# Fitting a minibinder to a GAF domain

The target is a GAF domain-containing protein from Marinicauda, possibly just one domain of it.

Target sequence: MPISTDPPAQEPFPADYEALKIRIRRARPHLERVLHVAAHAFDAGAAVVSLSGNDEISFVVRHGAPHFSLPYRVAFCSHVIDSGAMLVIENAASDPVHGQNPLVKDMPFLRFYAGAPFTAPDGRVLGAVAVIDTEPRFRFSEGDREALAHLAAIASHLAFSGGRVRLLHGATSETVSALLQPG

Starting binder, 68 residues forming two helices: MSEEEEEEELEKILDELEEEFEKAEKEFEDIKKSGNVDPGDYEKAKQEFIKKAVKLFSGLEKLLKKLN

The site lies along two helical stretches of the target, roughly His30 to Phe42 and Gly143 to Phe160, and their adjoining loops. All structures and binding effects here are computed, not measured. Each variant is compared with the parent, the best design so far.

## The helix ends and central patch

Q: Should we worry about changing binder leucine 67 to arginine?

A: Yes, binding is predicted to worsen. Leu67 rests against the target's Arg164 and Leu167, with a backbone hydrogen bond to Arg164. The variant has no reliable pose, but repulsion between the arginines is a plausible cause.

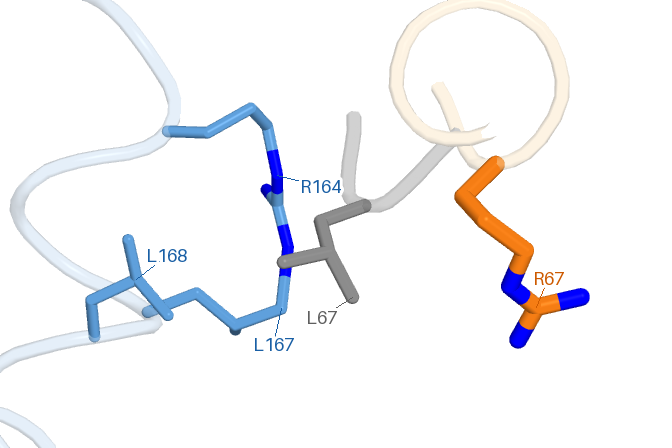
Leucine 67 to arginine on the parent's pose near target Arg164 and Leu167, with the old side chain gray, the new orange and target residues blue. Throughout, dashed lines are the polar contacts of just the one model drawn; only those that persist from model to model count as bonds in the text.

Q: Which way do phenylalanine 21 to tryptophan and phenylalanine 49 to tyrosine push binding?

A: Downward, in the prediction. Trp21 extends from the target's Val37 to His40 and Ala41, while position 49, which covered that patch, now only grazes Ala41. The binder shifts, gaining contact with target His30 but losing its hydrogen bond to His36. The enlarged rings may compete for space.

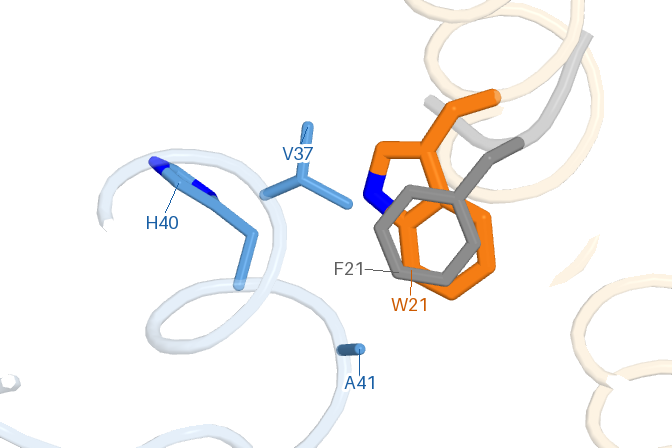
Phenylalanine 21 to tryptophan in the new pose, with target Val37, His40 and Ala41.

Q: Is binding lower or higher after lysine 46 to valine and phenylalanine 57 to tyrosine?

A: Much lower, as modelled, with no dependable pose. Valine cannot keep Lys46's salt bridge to target Asp144, and tyrosine brings a hydroxyl among the target's greasy Val34, Val37, Leu151, Ile154 and Leu158. Either could be costly.

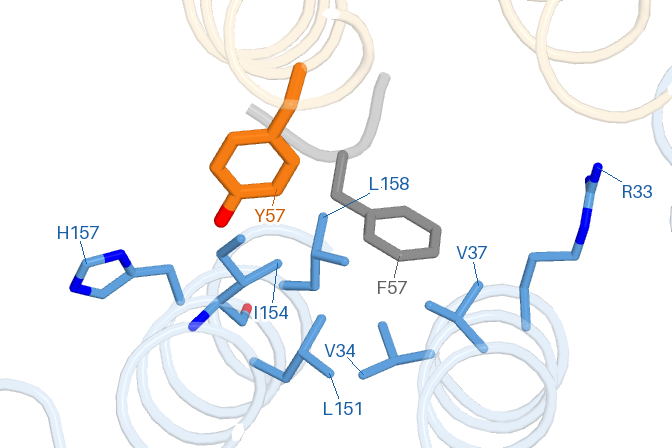
Phenylalanine 57 to tyrosine on the parent's pose, among target residues including Val37, Ile154 and Leu158.

Q: Is glutamate 7 to aspartate cause for concern?

A: No, it seems to leave predicted binding alone. The pose shifts, but neither acid makes steady contact with the target.

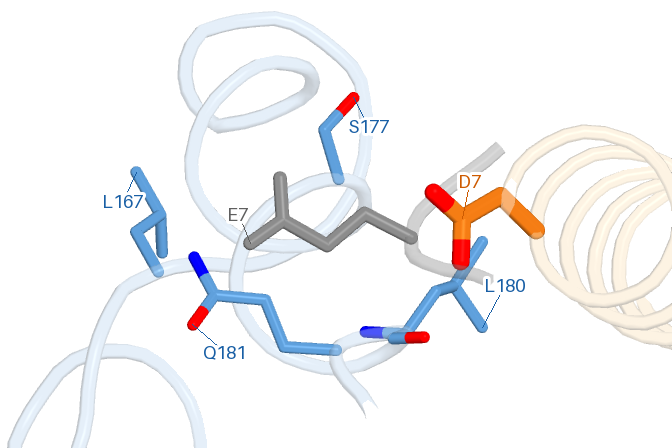
Glutamate 7 to aspartate, with target Leu167, Ser177, Leu180 and Gln181.

Q: In which direction do glutamate 25 to asparagine and serine 58 to threonine move binding?

A: Downward, by computation, and the pose is uncertain. Glu25 hydrogen-bonds to target His36, which the shorter asparagine may not reach. Ser58 only brushes target Ile154, though branched threonine could strain the binder's helix.

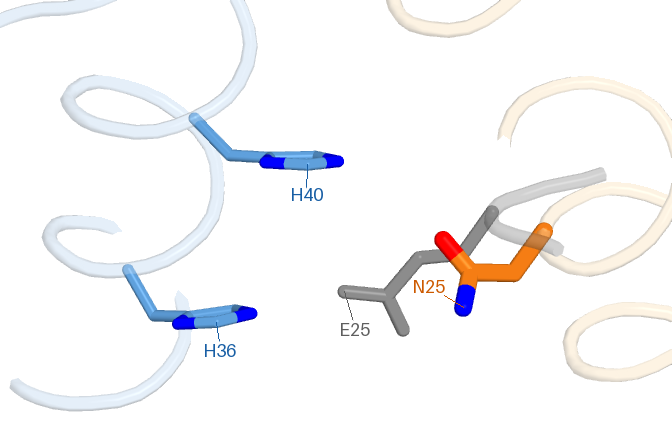
Glutamate 25 to asparagine on the parent's pose, beside target His36 and His40.

## Along the second helix

Q: Is binding lower or higher after glutamine 47 to tyrosine and lysine 65 to arginine?

A: Far higher, the model predicts, and this variant becomes the parent. Neither old residue steadily touches the target. Tyr47 now lies against its Gly143 and hydrogen-bonds to Ser141 and Asp144, while Arg65 meets its Ser161. In the shifted pose, binder Ile50 also reaches target Phe42. The pair probably helps by anchoring both ends of the helix, though their shares are unknown.

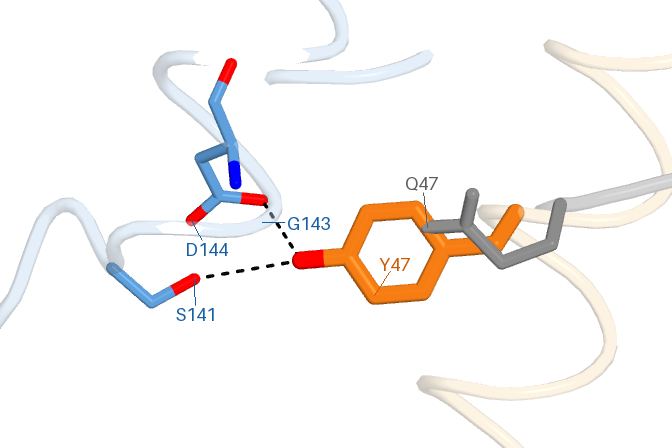
Glutamine 47 to tyrosine, with target Ser141, Gly143 and Asp144.

Q: Should glutamate 25 to lysine and lysine 46 to valine worry us?

A: Yes, predicted binding falls sharply, leaving no trustworthy pose. The replacements remove the acid bonded to target His36 and the base paired with target Asp144. Val46 has now appeared in two large losses, but never alone.

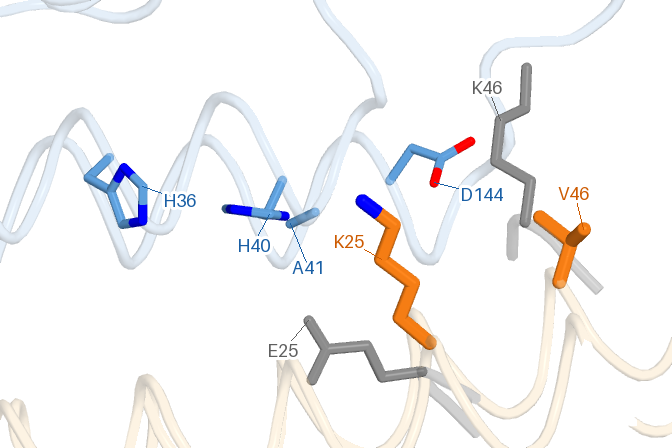
Glutamate 25 to lysine and lysine 46 to valine, with target His36, His40, Ala41 and Asp144.

Q: Which way does glutamate 61 to aspartate push binding?

A: Upward, in the prediction, so Asp61 is carried forward. It keeps contact with target His157 and gives up Leu158, while binder Arg65 and Asn68 gain hydrogen bonds to the backbone of target His157 and Ser161, respectively. The shorter acid may let this end settle more snugly.

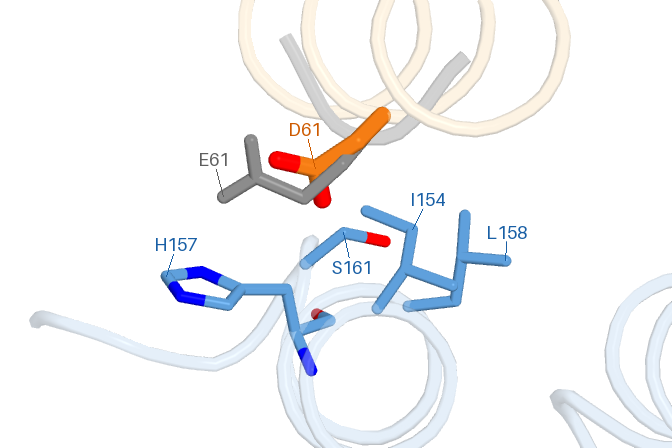
Glutamate 61 to aspartate, with target Ile154, His157, Leu158 and Ser161.

Q: Is binding lower or higher after tyrosine 47 to histidine and leucine 56 to glutamine?

A: Far lower, as computed, with no reliable pose. Histidine probably cannot match tyrosine's reach to the target's Ser141 and Asp144. Leu56 scarcely meets target Arg33, but a polar residue there might loosen the binder's own core.

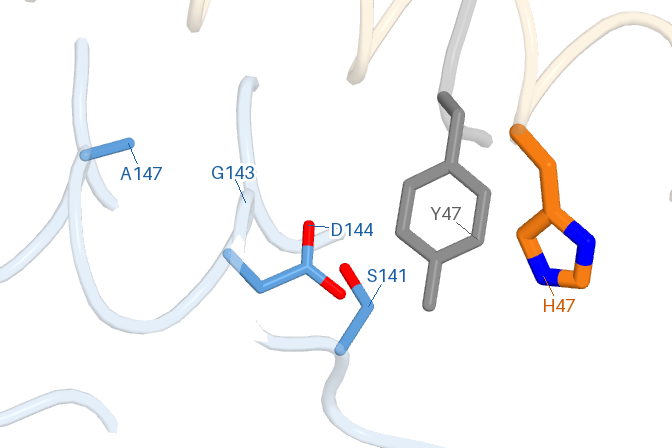
Tyrosine 47 to histidine, with target Ser141, Gly143, Asp144 and Ala147.

Q: Need we be wary of valine 54 to serine and arginine 65 to tryptophan?

A: Yes, binding is expected to weaken. Ser54 turns a glancing touch on target His150 into a hydrogen bond, but Trp65 loses arginine's hold on target His157 and Ser161. The pose shifts and binder Leu60 leaves target Leu158. The losses apparently outweigh the gains.

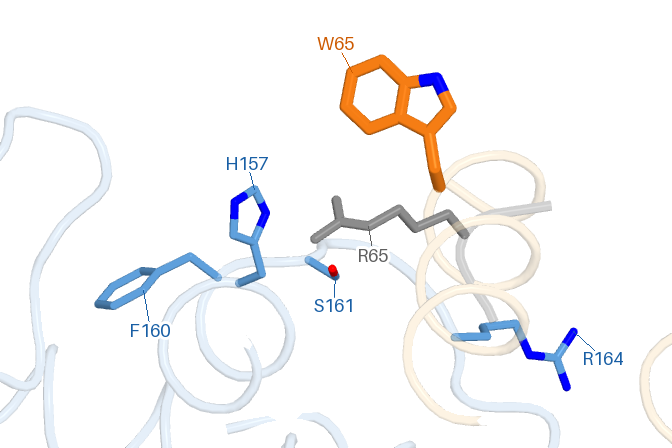
Arginine 65 to tryptophan, with target His157, Phe160, Ser161 and Arg164.

## Around the target's His40 and Ala41

Q: Where do glutamate 29 to threonine and phenylalanine 49 to tyrosine take binding?

A: Upward, the model says, and both join the parent. Thr29 keeps glutamate's hydrogen bond and packing with target His40, and Tyr49 covers target Val37, His40 and Ala41 as phenylalanine did. These unchanged contacts do not explain the gain. They do show that Tyr49 can fit here, now with Phe21 in place of the earlier tryptophan.

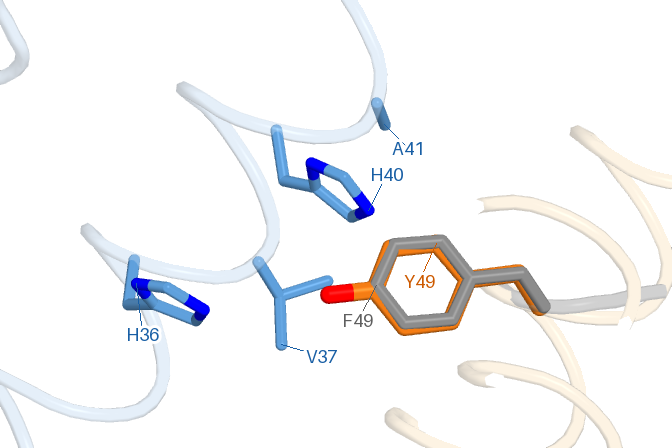
Phenylalanine 49 to tyrosine, with target His36, Val37, His40 and Ala41.

Q: Is binding lower or higher after lysine 32 to asparagine and leucine 56 to glutamate?

A: Much lower, by prediction. Lys32 hydrogen-bonds to target His40 and forms a salt bridge with target Asp43. In the shifted pose, neither new residue steadily touches the target. Losing that lysine is a likely cause, although position 56 has again turned polar.

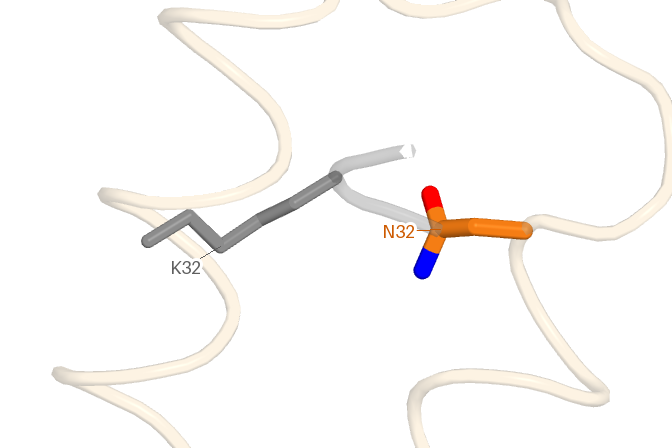
Lysine 32 to asparagine, with the old binder laid onto the new pose.

Q: Should we be uneasy about tyrosine 49 to valine?

A: Yes, modelled binding drops steeply. Valine only skims target Val37 and loses His40 and Ala41, while binder Thr29 and Lys32 stop packing against His40. This lone replacement suggests that the ring both fills the patch and supports neighbouring contacts.

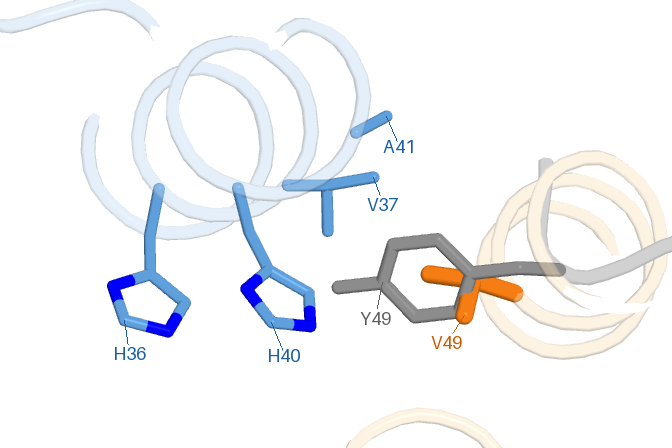
Tyrosine 49 to valine, with target His36, Val37, His40 and Ala41.

Q: In which direction does isoleucine 50 to leucine push binding?

A: Nowhere; predicted binding stays put, and Ile50 remains. Leucine keeps the target's Ala41, Phe42 and Ala147 but loses Leu151, which binder Phe57 picks up. Similar hydrophobic bulk seems to serve equally well.

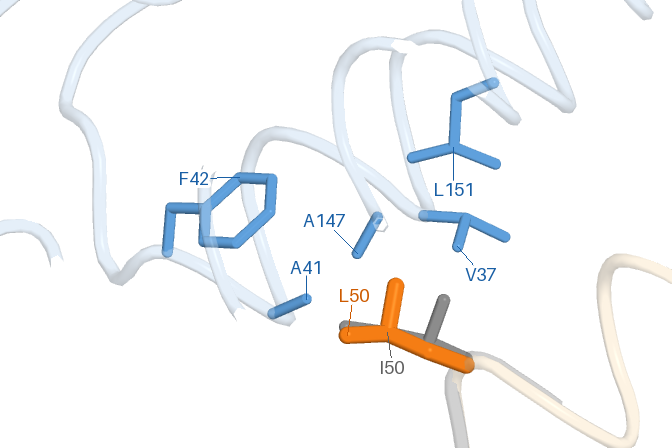
Isoleucine 50 to leucine in the new pose, with target Ala41, Phe42, Ala147 and Leu151.

Q: Is binding lower or higher after tyrosine 49 to methionine and aspartate 61 to glutamate?

A: Lower, as computed. Met49 retains target His40 and Ala41 but misses Val37. Glu61 still touches target His157, yet binder Arg65 loses its bond to that residue's backbone, mirroring the earlier change at 61. Both replacements may contribute.

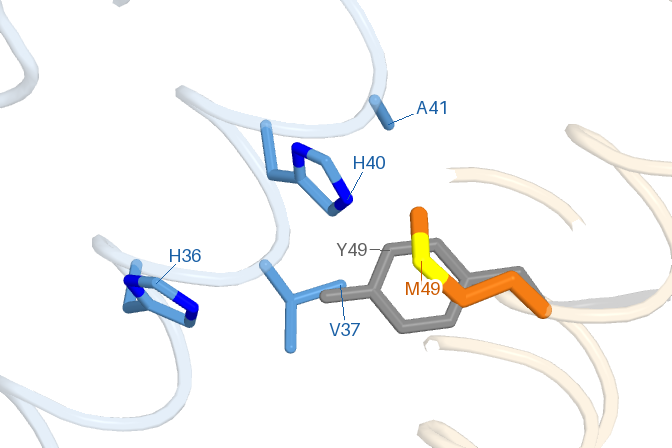
Tyrosine 49 to methionine, with target His36, Val37, His40 and Ala41.

## The rim and outer surface

Q: Are glycine 40 to glutamate and lysine 66 to valine in the binder a worry?

A: No, predicted binding is about the same, and the parent stands. Neither position holds the target before or after, which probably explains the tolerance.

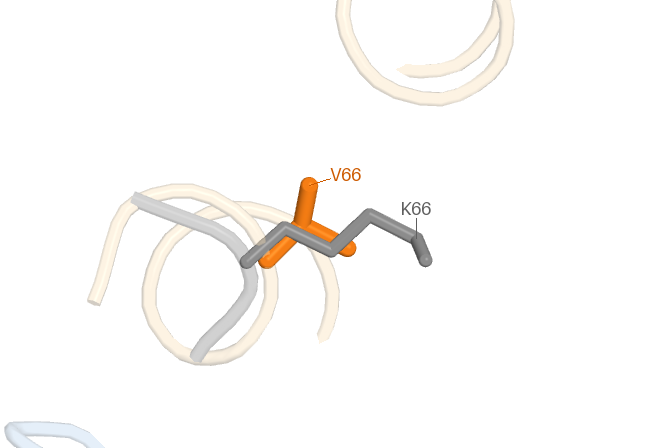
Lysine 66 to valine, with no target residue close enough to draw.

Q: Which way do glutamate 9 to methionine and valine 54 to methionine move binding?

A: Neither way, in the model, so they are not kept. Position 9 stays out of contact. Met54 packs against target His150, Leu151 and Ile154, where valine made little contact, but binder Ile50 loses Leu151. Packing may simply be traded between neighbours.

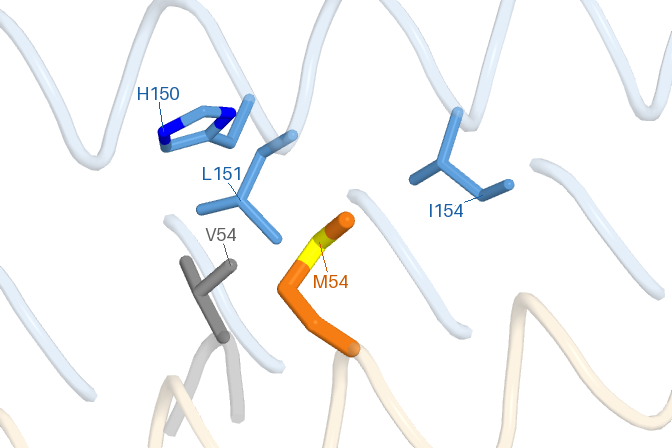
Valine 54 to methionine, with target His150, Leu151 and Ile154.

Q: Is binding lower or higher after lysine 32 to glutamate and arginine 65 to histidine?

A: Far lower, the prediction says, and the binder adopts a different pose. Glu32 hydrogen-bonds to target His36 and His40 but cannot form lysine's salt bridge with Asp43. His65 lets go of target His157 and Ser161. Losing long, basic side chains at both edges plausibly unseats the binder.

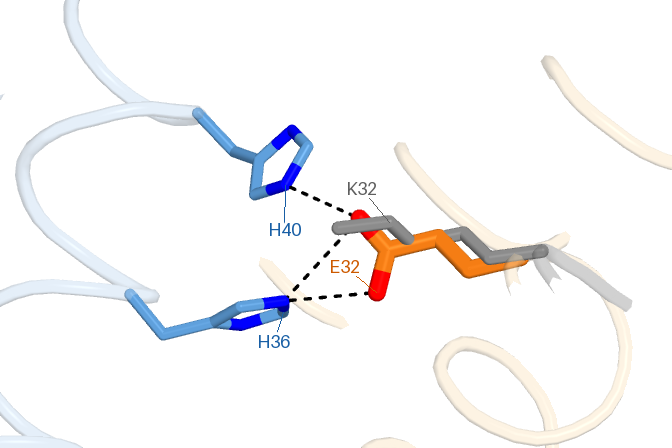
Lysine 32 to glutamate in the new pose, with target His36 and His40.

## The whole interface

The best design carries Thr29, Tyr47, Tyr49, Asp61 and Arg65. Its modelled interface is confident, and its predicted binding is far better than at the start.

Final sequence: MSEEEEEEELEKILDELEEEFEKAEKEFTDIKKSGNVDPGDYEKAKYEYIKKAVKLFSGLDKLLRKLN

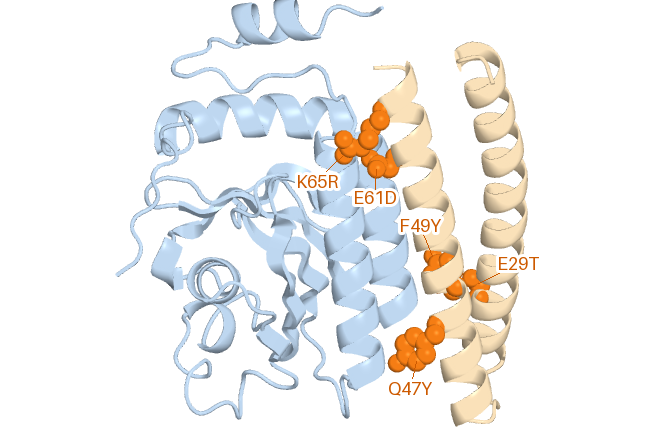
The final complex, with the target pale blue, the binder pale orange and side chains that differ from the start as orange spheres.

What does this target want? The predictions favor a hydrophobic centre: an aromatic ring at binder position 49 over target Val37, His40 and Ala41, isoleucine or leucine at 50, and Phe57 against target Ile154 and Leu158. Around it they favor Lys32 for target His40 and Asp43, Lys46 and Tyr47 for target Asp144, and the short Asp61 with Arg65 at target His157.

They argue against valine at 49 and arginine at 67. Paired replacements also counsel against enlarging Phe21, adding a hydroxyl to Phe57, making Leu56 polar, or giving up Glu25, Tyr47 or the basic residues at 32, 46 and 65, although none of these effects is isolated.